# Editing a minibinder against a Nocardiopsis anti-sigma factor antagonist

The target is an anti-sigma factor antagonist from Nocardiopsis.

Target sequence: MNHQFGHRGNAKNAPVRTRAWSAVRPASPTPRARPDYAGVAMPDLTILSTLHDTGRVLALNGEIDMATEQRFQEAVTEALTTQPHGRVVLDCADLRFIDSSGLRVLIRAHKTAREQQAVLAIAAPVHRILQTLRVTSLDTRIPVFTTVAEALSAPQMR

Starting minibinder: SDDDEIDAEIQLLLMGLLYLQADYDHHHHHHHHDDLVRFFEENPEPVEAAPAAVRRRFREFLAELARMDTIEEKMRAARRRLRSLVD

The two are predicted to dock like this:
Amino acid sequence: MNHQFGHRGNAKNAPVRTRAWSAVRPASPTPRARPDYAGVAMPDLTILSTLHDTGRVLALNGEIDMATEQRFQEAVTEALTTQPHGRVVLDCADLRFIDSSGLRVLIRAHKTAREQQAVLAIAAPVHRILQTLRVTSLDTRIPVFTTVAEALSAPQMR
Amino acid sequence: SDDDEIDAEIQLLLMGLLYLQADYDHHHHHHHHDDLVRFFEENPEPVEAAPAAVRRRFREFLAELARMDTIEEKMRAARRRLRSLVD
């Protein structure tokens, strides 16, 4: 087991441990100081919904597990509701982890999309997420694209 | 209902399939649970919490997997079962 020595690639990892602080859009002063700094874990999922000409993109940042799956479910449900017959793309470029509870939500969303004659697609999964989809064979049922642009421009399949 | 039973079975299958992948990354490379059957033997709570009909069917499925010789055969059977539930 080698740490790759903490050069370049590792420096980001080490500091990140304390960093839920990042300079995000609400990076401005959080009134409550960051209880997560005291060792309390924050919910680690942020979802940004953006409407494009050919569909809606949900950018997933963080991890989907039992603590965050409801947030994931609500966002996907809302996106499908506002895009009947349309396209919803899950941008997974910053999604670091998804467990069985998150995958169950994904399966349900896929079924809902098919019932509405809509498309749910996955874009830009990192290697770990892509492997999860392949281990479960969900990549054979849910379209997976390398980029969000490809997912937004693909022919709509039913 | 039937939807609840289907969801419960999907959850169990996903847990078993993902357990084997979890070795993939890490220092928890323990492989003492290389096999879905052993995973559920050592972690019975998810099966016990499932609806009674699902619990019975899933235990029968685990018994079927236990007769297979390789992890790949077990994974293939589990994926096939999952696909039939996803539709």

All structures and changes in binding described here come from prediction, not measurement.

## Contacts along binder helices 1 and 5

Round 1 tries Leu17Tyr in helix 1. The edit is predicted to be very harmful, and the starting sequence remains the working design. Leu17 rests against target Thr136, whereas the tyrosine variant cannot be placed reliably on the target. The site may lack room for a large aromatic ring.

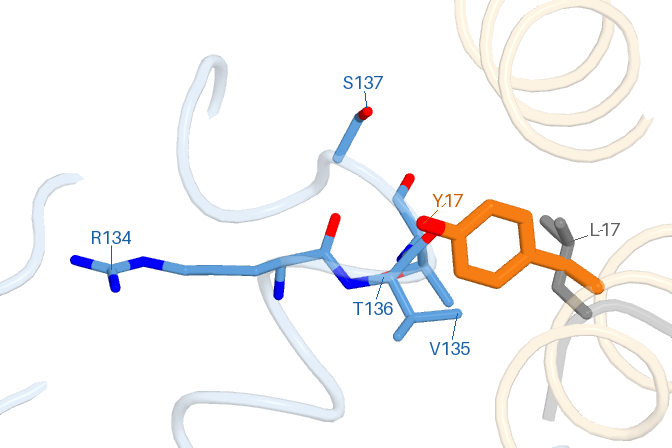
Leu17Tyr overlaid on the earlier pose near target Arg134 to Ser137, with the old side chain gray, the new one orange and target residues blue. The close-ups each come from a single predicted structure, whose polar contacts are dashed; the description keeps to bonds found in a majority of the models.

Round 2 makes Leu85Asn in helix 5. Predicted affinity is lower, so Leu85 stays. Both residues hydrogen-bond to target Lys111 through their backbone, and although the binder shifts, this contact does not explain the loss. Asparagine's weaker preference for helices could play a part.

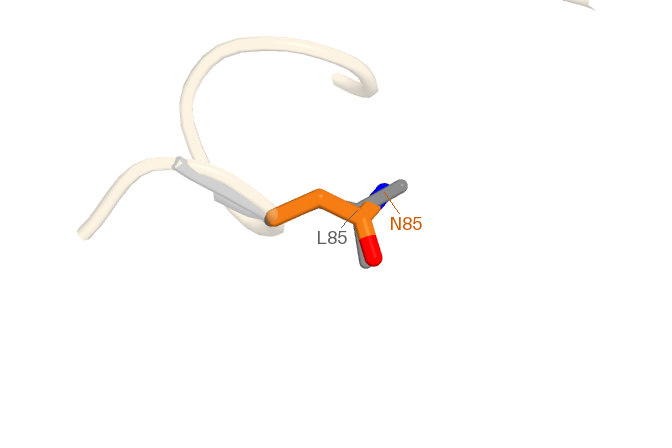
Leu85Asn, with the old binder overlaid on the new pose and no target residue near enough to draw.

In round 3 the edit is Asp7Asn, in helix 1, and predicted affinity is much lower. Asp7 forms a salt bridge with target Arg108; the neutral amide variant has no dependable bound model. Losing that bridge may contribute, though this does not establish that the charge must sit at position 7. The edit is dropped.

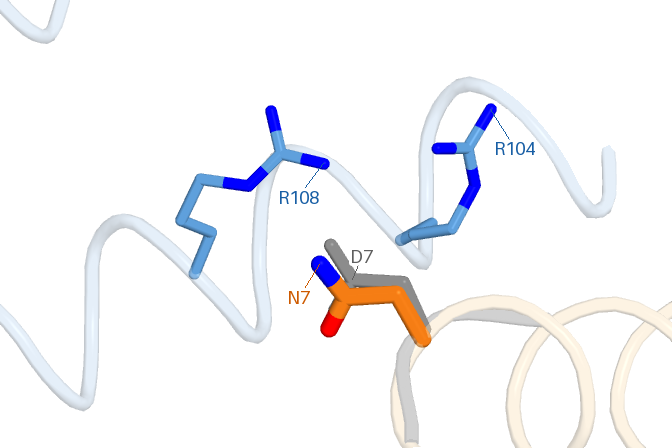
Asp7Asn overlaid on the earlier pose beside target Arg104 and Arg108.

## The middle and far end of helix 1

Round 4 combines Leu18Pro and Tyr24Trp. The pair is predicted to be very harmful and is discarded. Leu18 lies against target Asp99, Ser100, Leu103, Thr132 and Thr136, while Tyr24 has no lasting contact. The variant's placement is uncertain. Proline plausibly disrupts the helix at a well-packed position, but the two edits are not tested separately.

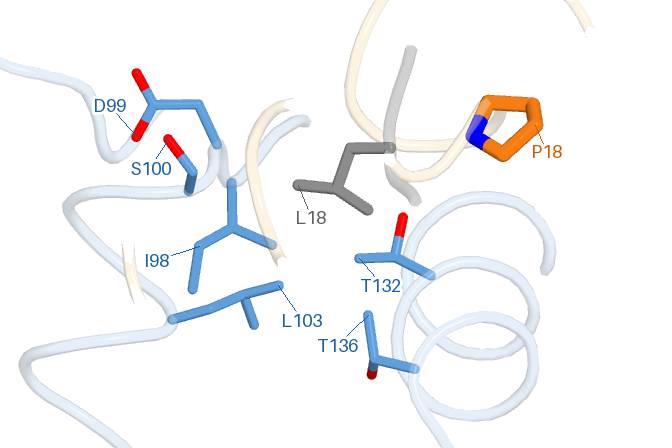
Leu18Pro overlaid on the earlier pose among target residues including Ser100, Leu103, Thr132 and Thr136.

Round 5 pairs Leu18Arg with Asp25Glu. Predicted affinity is again far lower, and neither edit is kept. No convincing complex emerges. Asp25 makes no regular contact with the target, so the likelier cause is a long, charged arginine in the space leucine fills, though the pairing leaves this unproven.

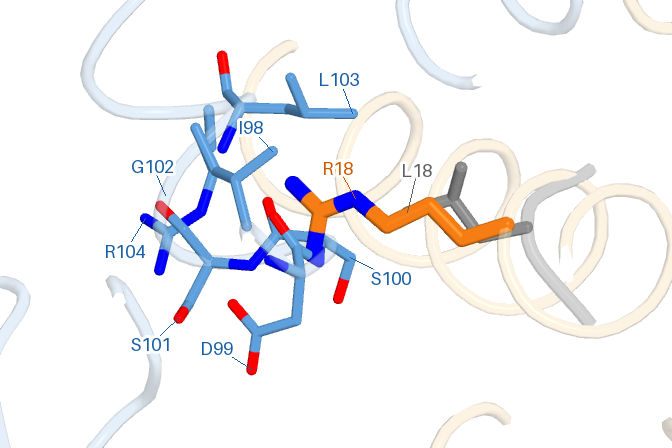
Leu18Arg overlaid on the earlier pose beside target Ile98 to Arg104.

Round 6 tests Asp25Thr, which is predicted to be helpful and enters the working design. Neither residue touches the target consistently. Elsewhere, binder Leu18 loses contact with target Leu103, and binder Leu82 with target Thr136, so the contacts offer no explanation for the gain.

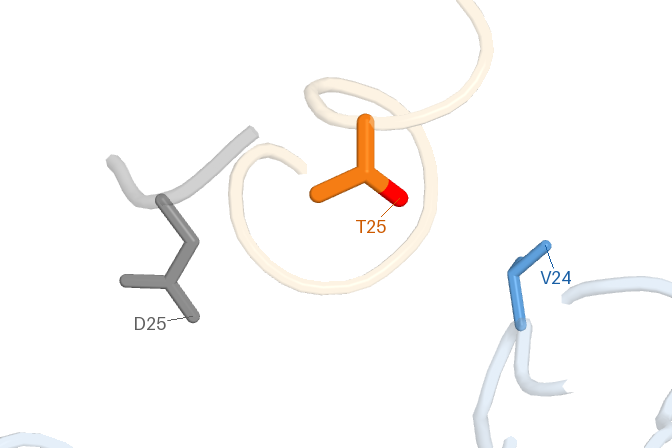
Asp25Thr near target Val24, with the old binder overlaid on the new pose.

Round 7 introduces Leu14His. Predicted affinity is much lower, and Leu14 is retained. This leucine nestles among target Ser100, Leu103, Arg104, Ile107 and Thr136, while the histidine variant finds no reliable binding position. A flat, polar ring probably fits poorly against the hydrophobic Leu103 and Ile107.

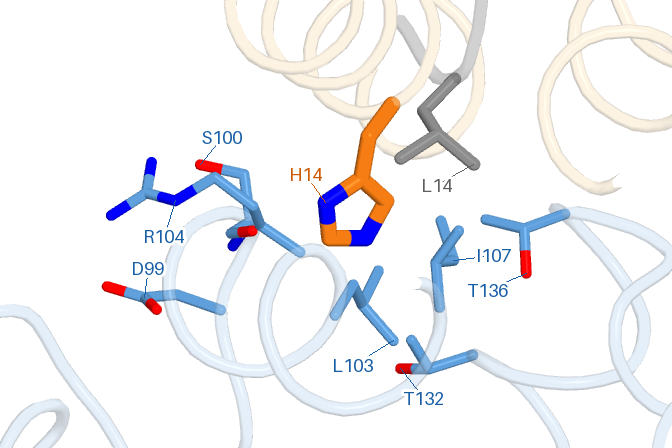
Leu14His among target residues including Ser100, Leu103, Arg104, Ile107 and Thr136.

## Around target Ser100 and Arg141, and the helix 1 periphery

Round 8 brings together Gln11His and Arg83Leu. Predicted affinity is higher, and both join the working design. Gln11 hydrogen-bonds to target Ser100 and Arg104. His11 keeps the Ser100 bond, still leans on both residues and also reaches Ser101.

In helix 5, Arg83 holds a positive charge close to target Arg141. Leu83 removes that pairing and lies against both Arg141 and Ser137. Binder Leu82 also regains target Thr136, and the backbone of binder Val86 gains a hydrogen bond to target Arg114. Relief of repulsion is an appealing explanation, but either edit could be responsible.

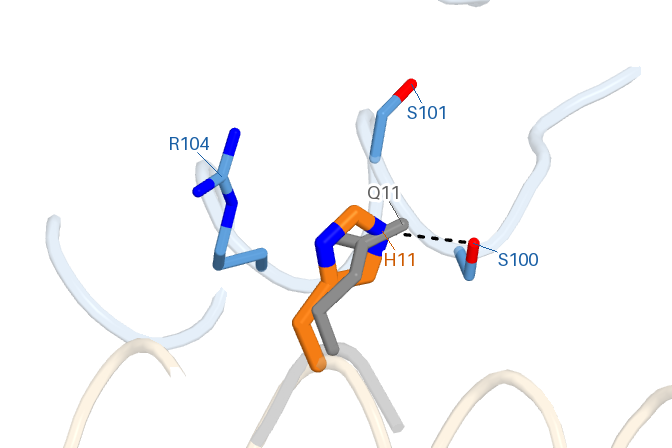
Gln11His beside target Ser100, Ser101 and Arg104.

Round 9 restores the original residue with Thr25Asp. The edit is predicted to be harmless, with no gain, so Thr25 stays. Neither side chain engages the target. The benefit in round 6 may therefore depend on the rest of the sequence, or be less firm than it looked.

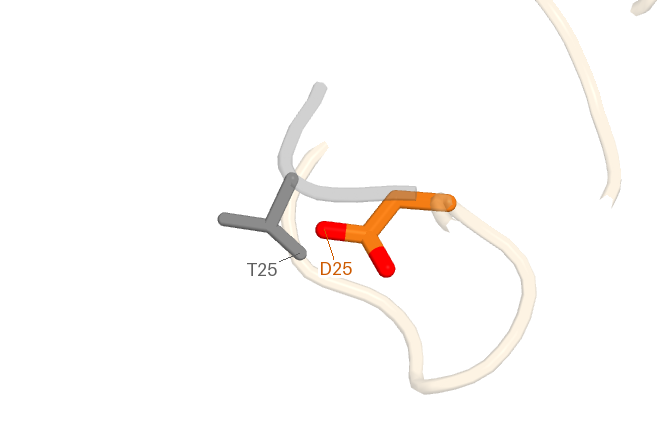
Thr25Asp, with the old binder overlaid on the new pose and no target residue within drawing range.

Round 10 applies Leu82Pro and Leu83Val. Together they are predicted to be strongly harmful and are set aside. Leu82 contacts target Thr136, and Leu83 covers Ser137 and Arg141; the variant yields no trustworthy complex. Proline lacks the backbone NH that a helix uses, and valine is shorter and less helix-friendly than leucine, so either could disturb this patch.

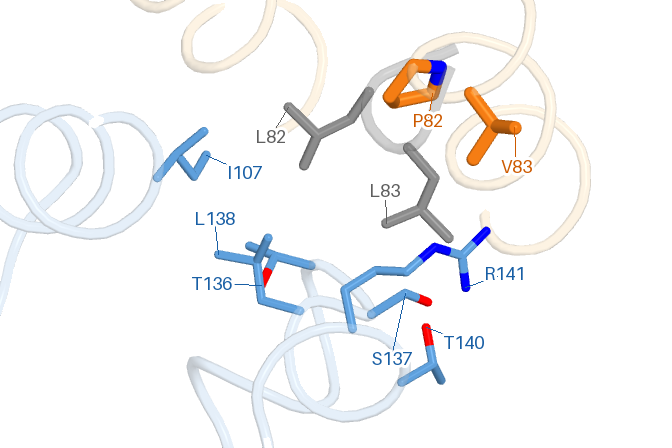
Leu82Pro and Leu83Val overlaid on the earlier pose near target Ile107, Thr136, Ser137, Leu138, Thr140 and Arg141.

Round 11 tries Tyr19His in helix 1. Predicted affinity is about the same, and the working design keeps Tyr19. The binder moves, but neither ring makes a persistent target contact, which may be why the exchange is tolerated.

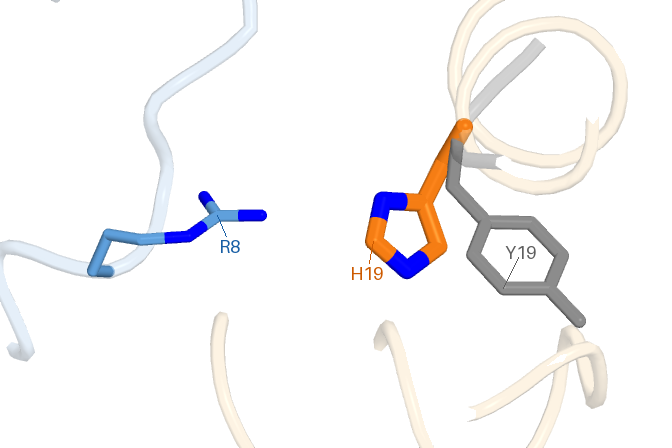
Tyr19His near target Arg8, with the old binder overlaid on the new pose.

## Around target Val135 and Thr136

Round 12 makes Arg79Leu in helix 5. This is predicted to be very harmful, so Arg79 stays. The arginine hydrogen-bonds to the backbone of target Val135 and lies along Thr136 and Ser137. With leucine, the bound arrangement becomes uncertain. Its side chain cannot donate a hydrogen bond, which suggests that this site needs a polar group with long reach.

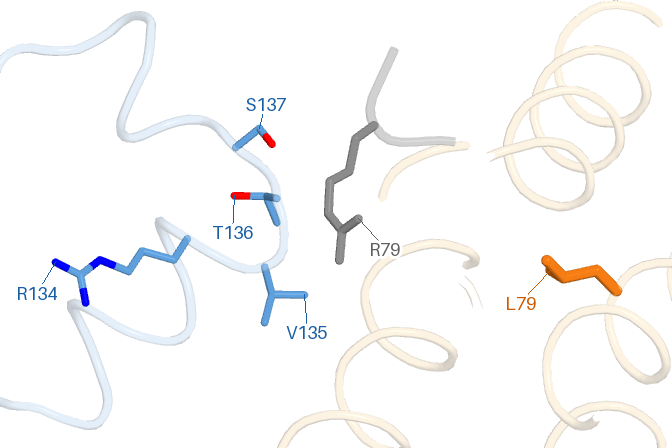
Arg79Leu overlaid on the earlier pose beside target Arg134 to Ser137.

In round 13, Leu17Ile leaves predicted affinity essentially unchanged and is not adopted. Isoleucine keeps the contact with target Thr136 and adds Val135, while the binder shifts and its Arg79 loses contact with target Ser137. Taken with round 1, this suggests room for a leucine-sized aliphatic side chain but not for tyrosine.

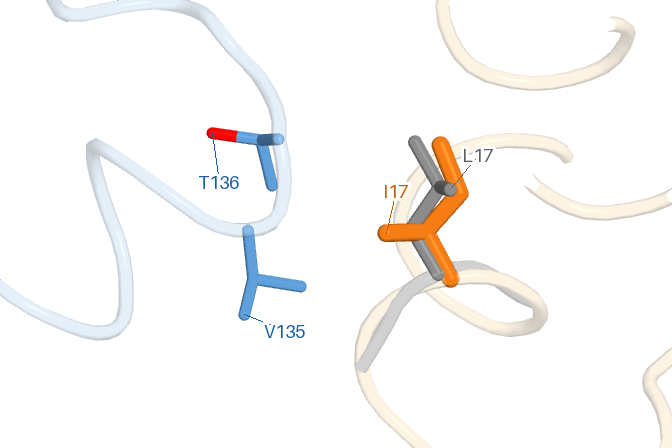
Leu17Ile against target Val135 and Thr136.

## Helix 1 from target Arg104 to Thr136, and binder position 85

Round 14 tests Asp7Thr. It is predicted to be harmless, though no better, and Asp7 remains. In the working design, Asp7 forms salt bridges with target Arg104 and Arg108. Thr7 instead hydrogen-bonds to Arg104 and touches Ser100 and Ser101, and in the shifted complex binder Asp3 takes over both bridges. Binder Ile10 loses target Ile107, and binder His11 loses its Ser100 hydrogen bond and Arg104 contact.

An acid one helical turn away apparently can stand in for Asp7. It is unclear why asparagine does not allow the same rescue in round 3, though that round uses an earlier design.

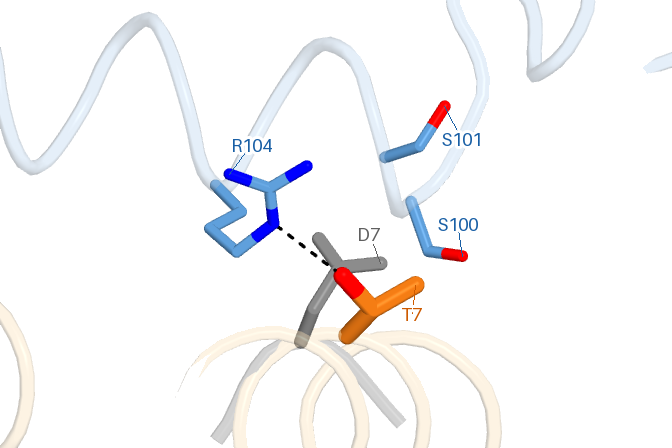
Asp7Thr beside target Ser100, Ser101 and Arg104, with the old binder overlaid on the new pose.

Round 15 combines Leu14Ile and Leu85Tyr. Predicted affinity is lower, and both are dropped. The binder shifts, and Ile14 holds on to target Ser100 and Leu103 but loses Arg104, Ile107 and Thr136. Tyr85 preserves the backbone hydrogen bond to target Lys111. Poorer packing by isoleucine, which branches nearer the backbone, could explain the decline, but Tyr85 may contribute too.

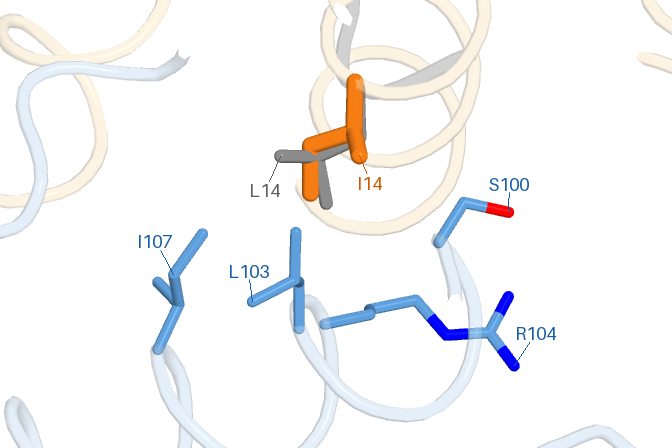
Leu14Ile near target Ser100, Leu103, Arg104 and Ile107, with the old binder overlaid on the new pose.

Round 16 joins Leu17Ile and Thr25Asp. The pair is predicted to be harmless but brings no benefit, leaving the working design as it is. Ile17 again adds target Val135 to its Thr136 contact, and Asp25 has no regular partner. This agrees with the neutral result for each edit alone.

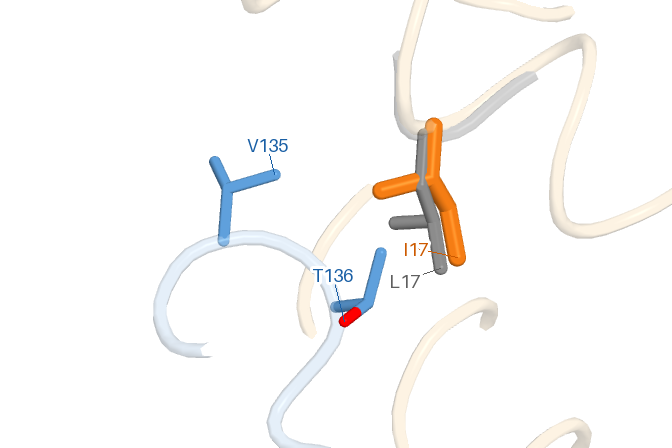
Leu17Ile beside target Val135 and Thr136.

## The whole interface

The best design is the one from round 8, carrying Gln11His, Asp25Thr and Arg83Leu. Its predicted affinity is much higher than the starting minibinder's, and its interface is modelled with confidence.

Final sequence: SDDDEIDAEIHLLLMGLLYLQADYTHHHHHHHHDDLVRFFEENPEPVEAAPAAVRRRFREFLAELARMDTIEEKMRAARRRLLSLVD

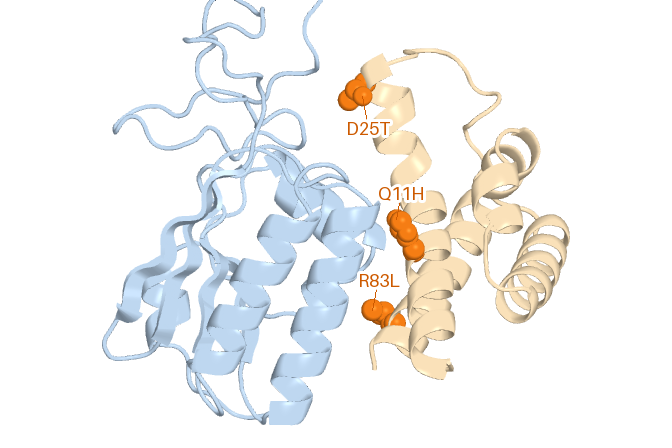
The final complex, with the target pale blue, the binder pale orange and side chains that differ from the start as orange spheres.

The predictions favor an aliphatic surface over target Leu103, Ile107 and Thr136, supplied by binder Ile10, Leu14, Leu17, Leu18, Leu82 and Val86. Leucine is the best-supported choice at 14 and 18, while 17 also accepts isoleucine.

Around that surface, they favor an acid facing target Arg104 and Arg108, from binder position 7 or possibly 3, and binder Arg79 reaching the backbone of target Val135. His11 beside target Ser100 and Leu83 beside target Arg141 are favored as a pair. Binder Gln21 bonding to target Thr132 and binder Asp87 pairing with target Arg141 appear in the model but are untested. Leucine is preferred at 85 for unclear reasons, and positions 19 and 25 appear more forgiving.

The predictions argue against histidine at 14, tyrosine at 17, leucine at 79 and asparagine at 7 or 85. With less certainty, because these changes come in pairs, they also disfavor proline in either contact helix, arginine at 18 and a positive charge beside target Arg141.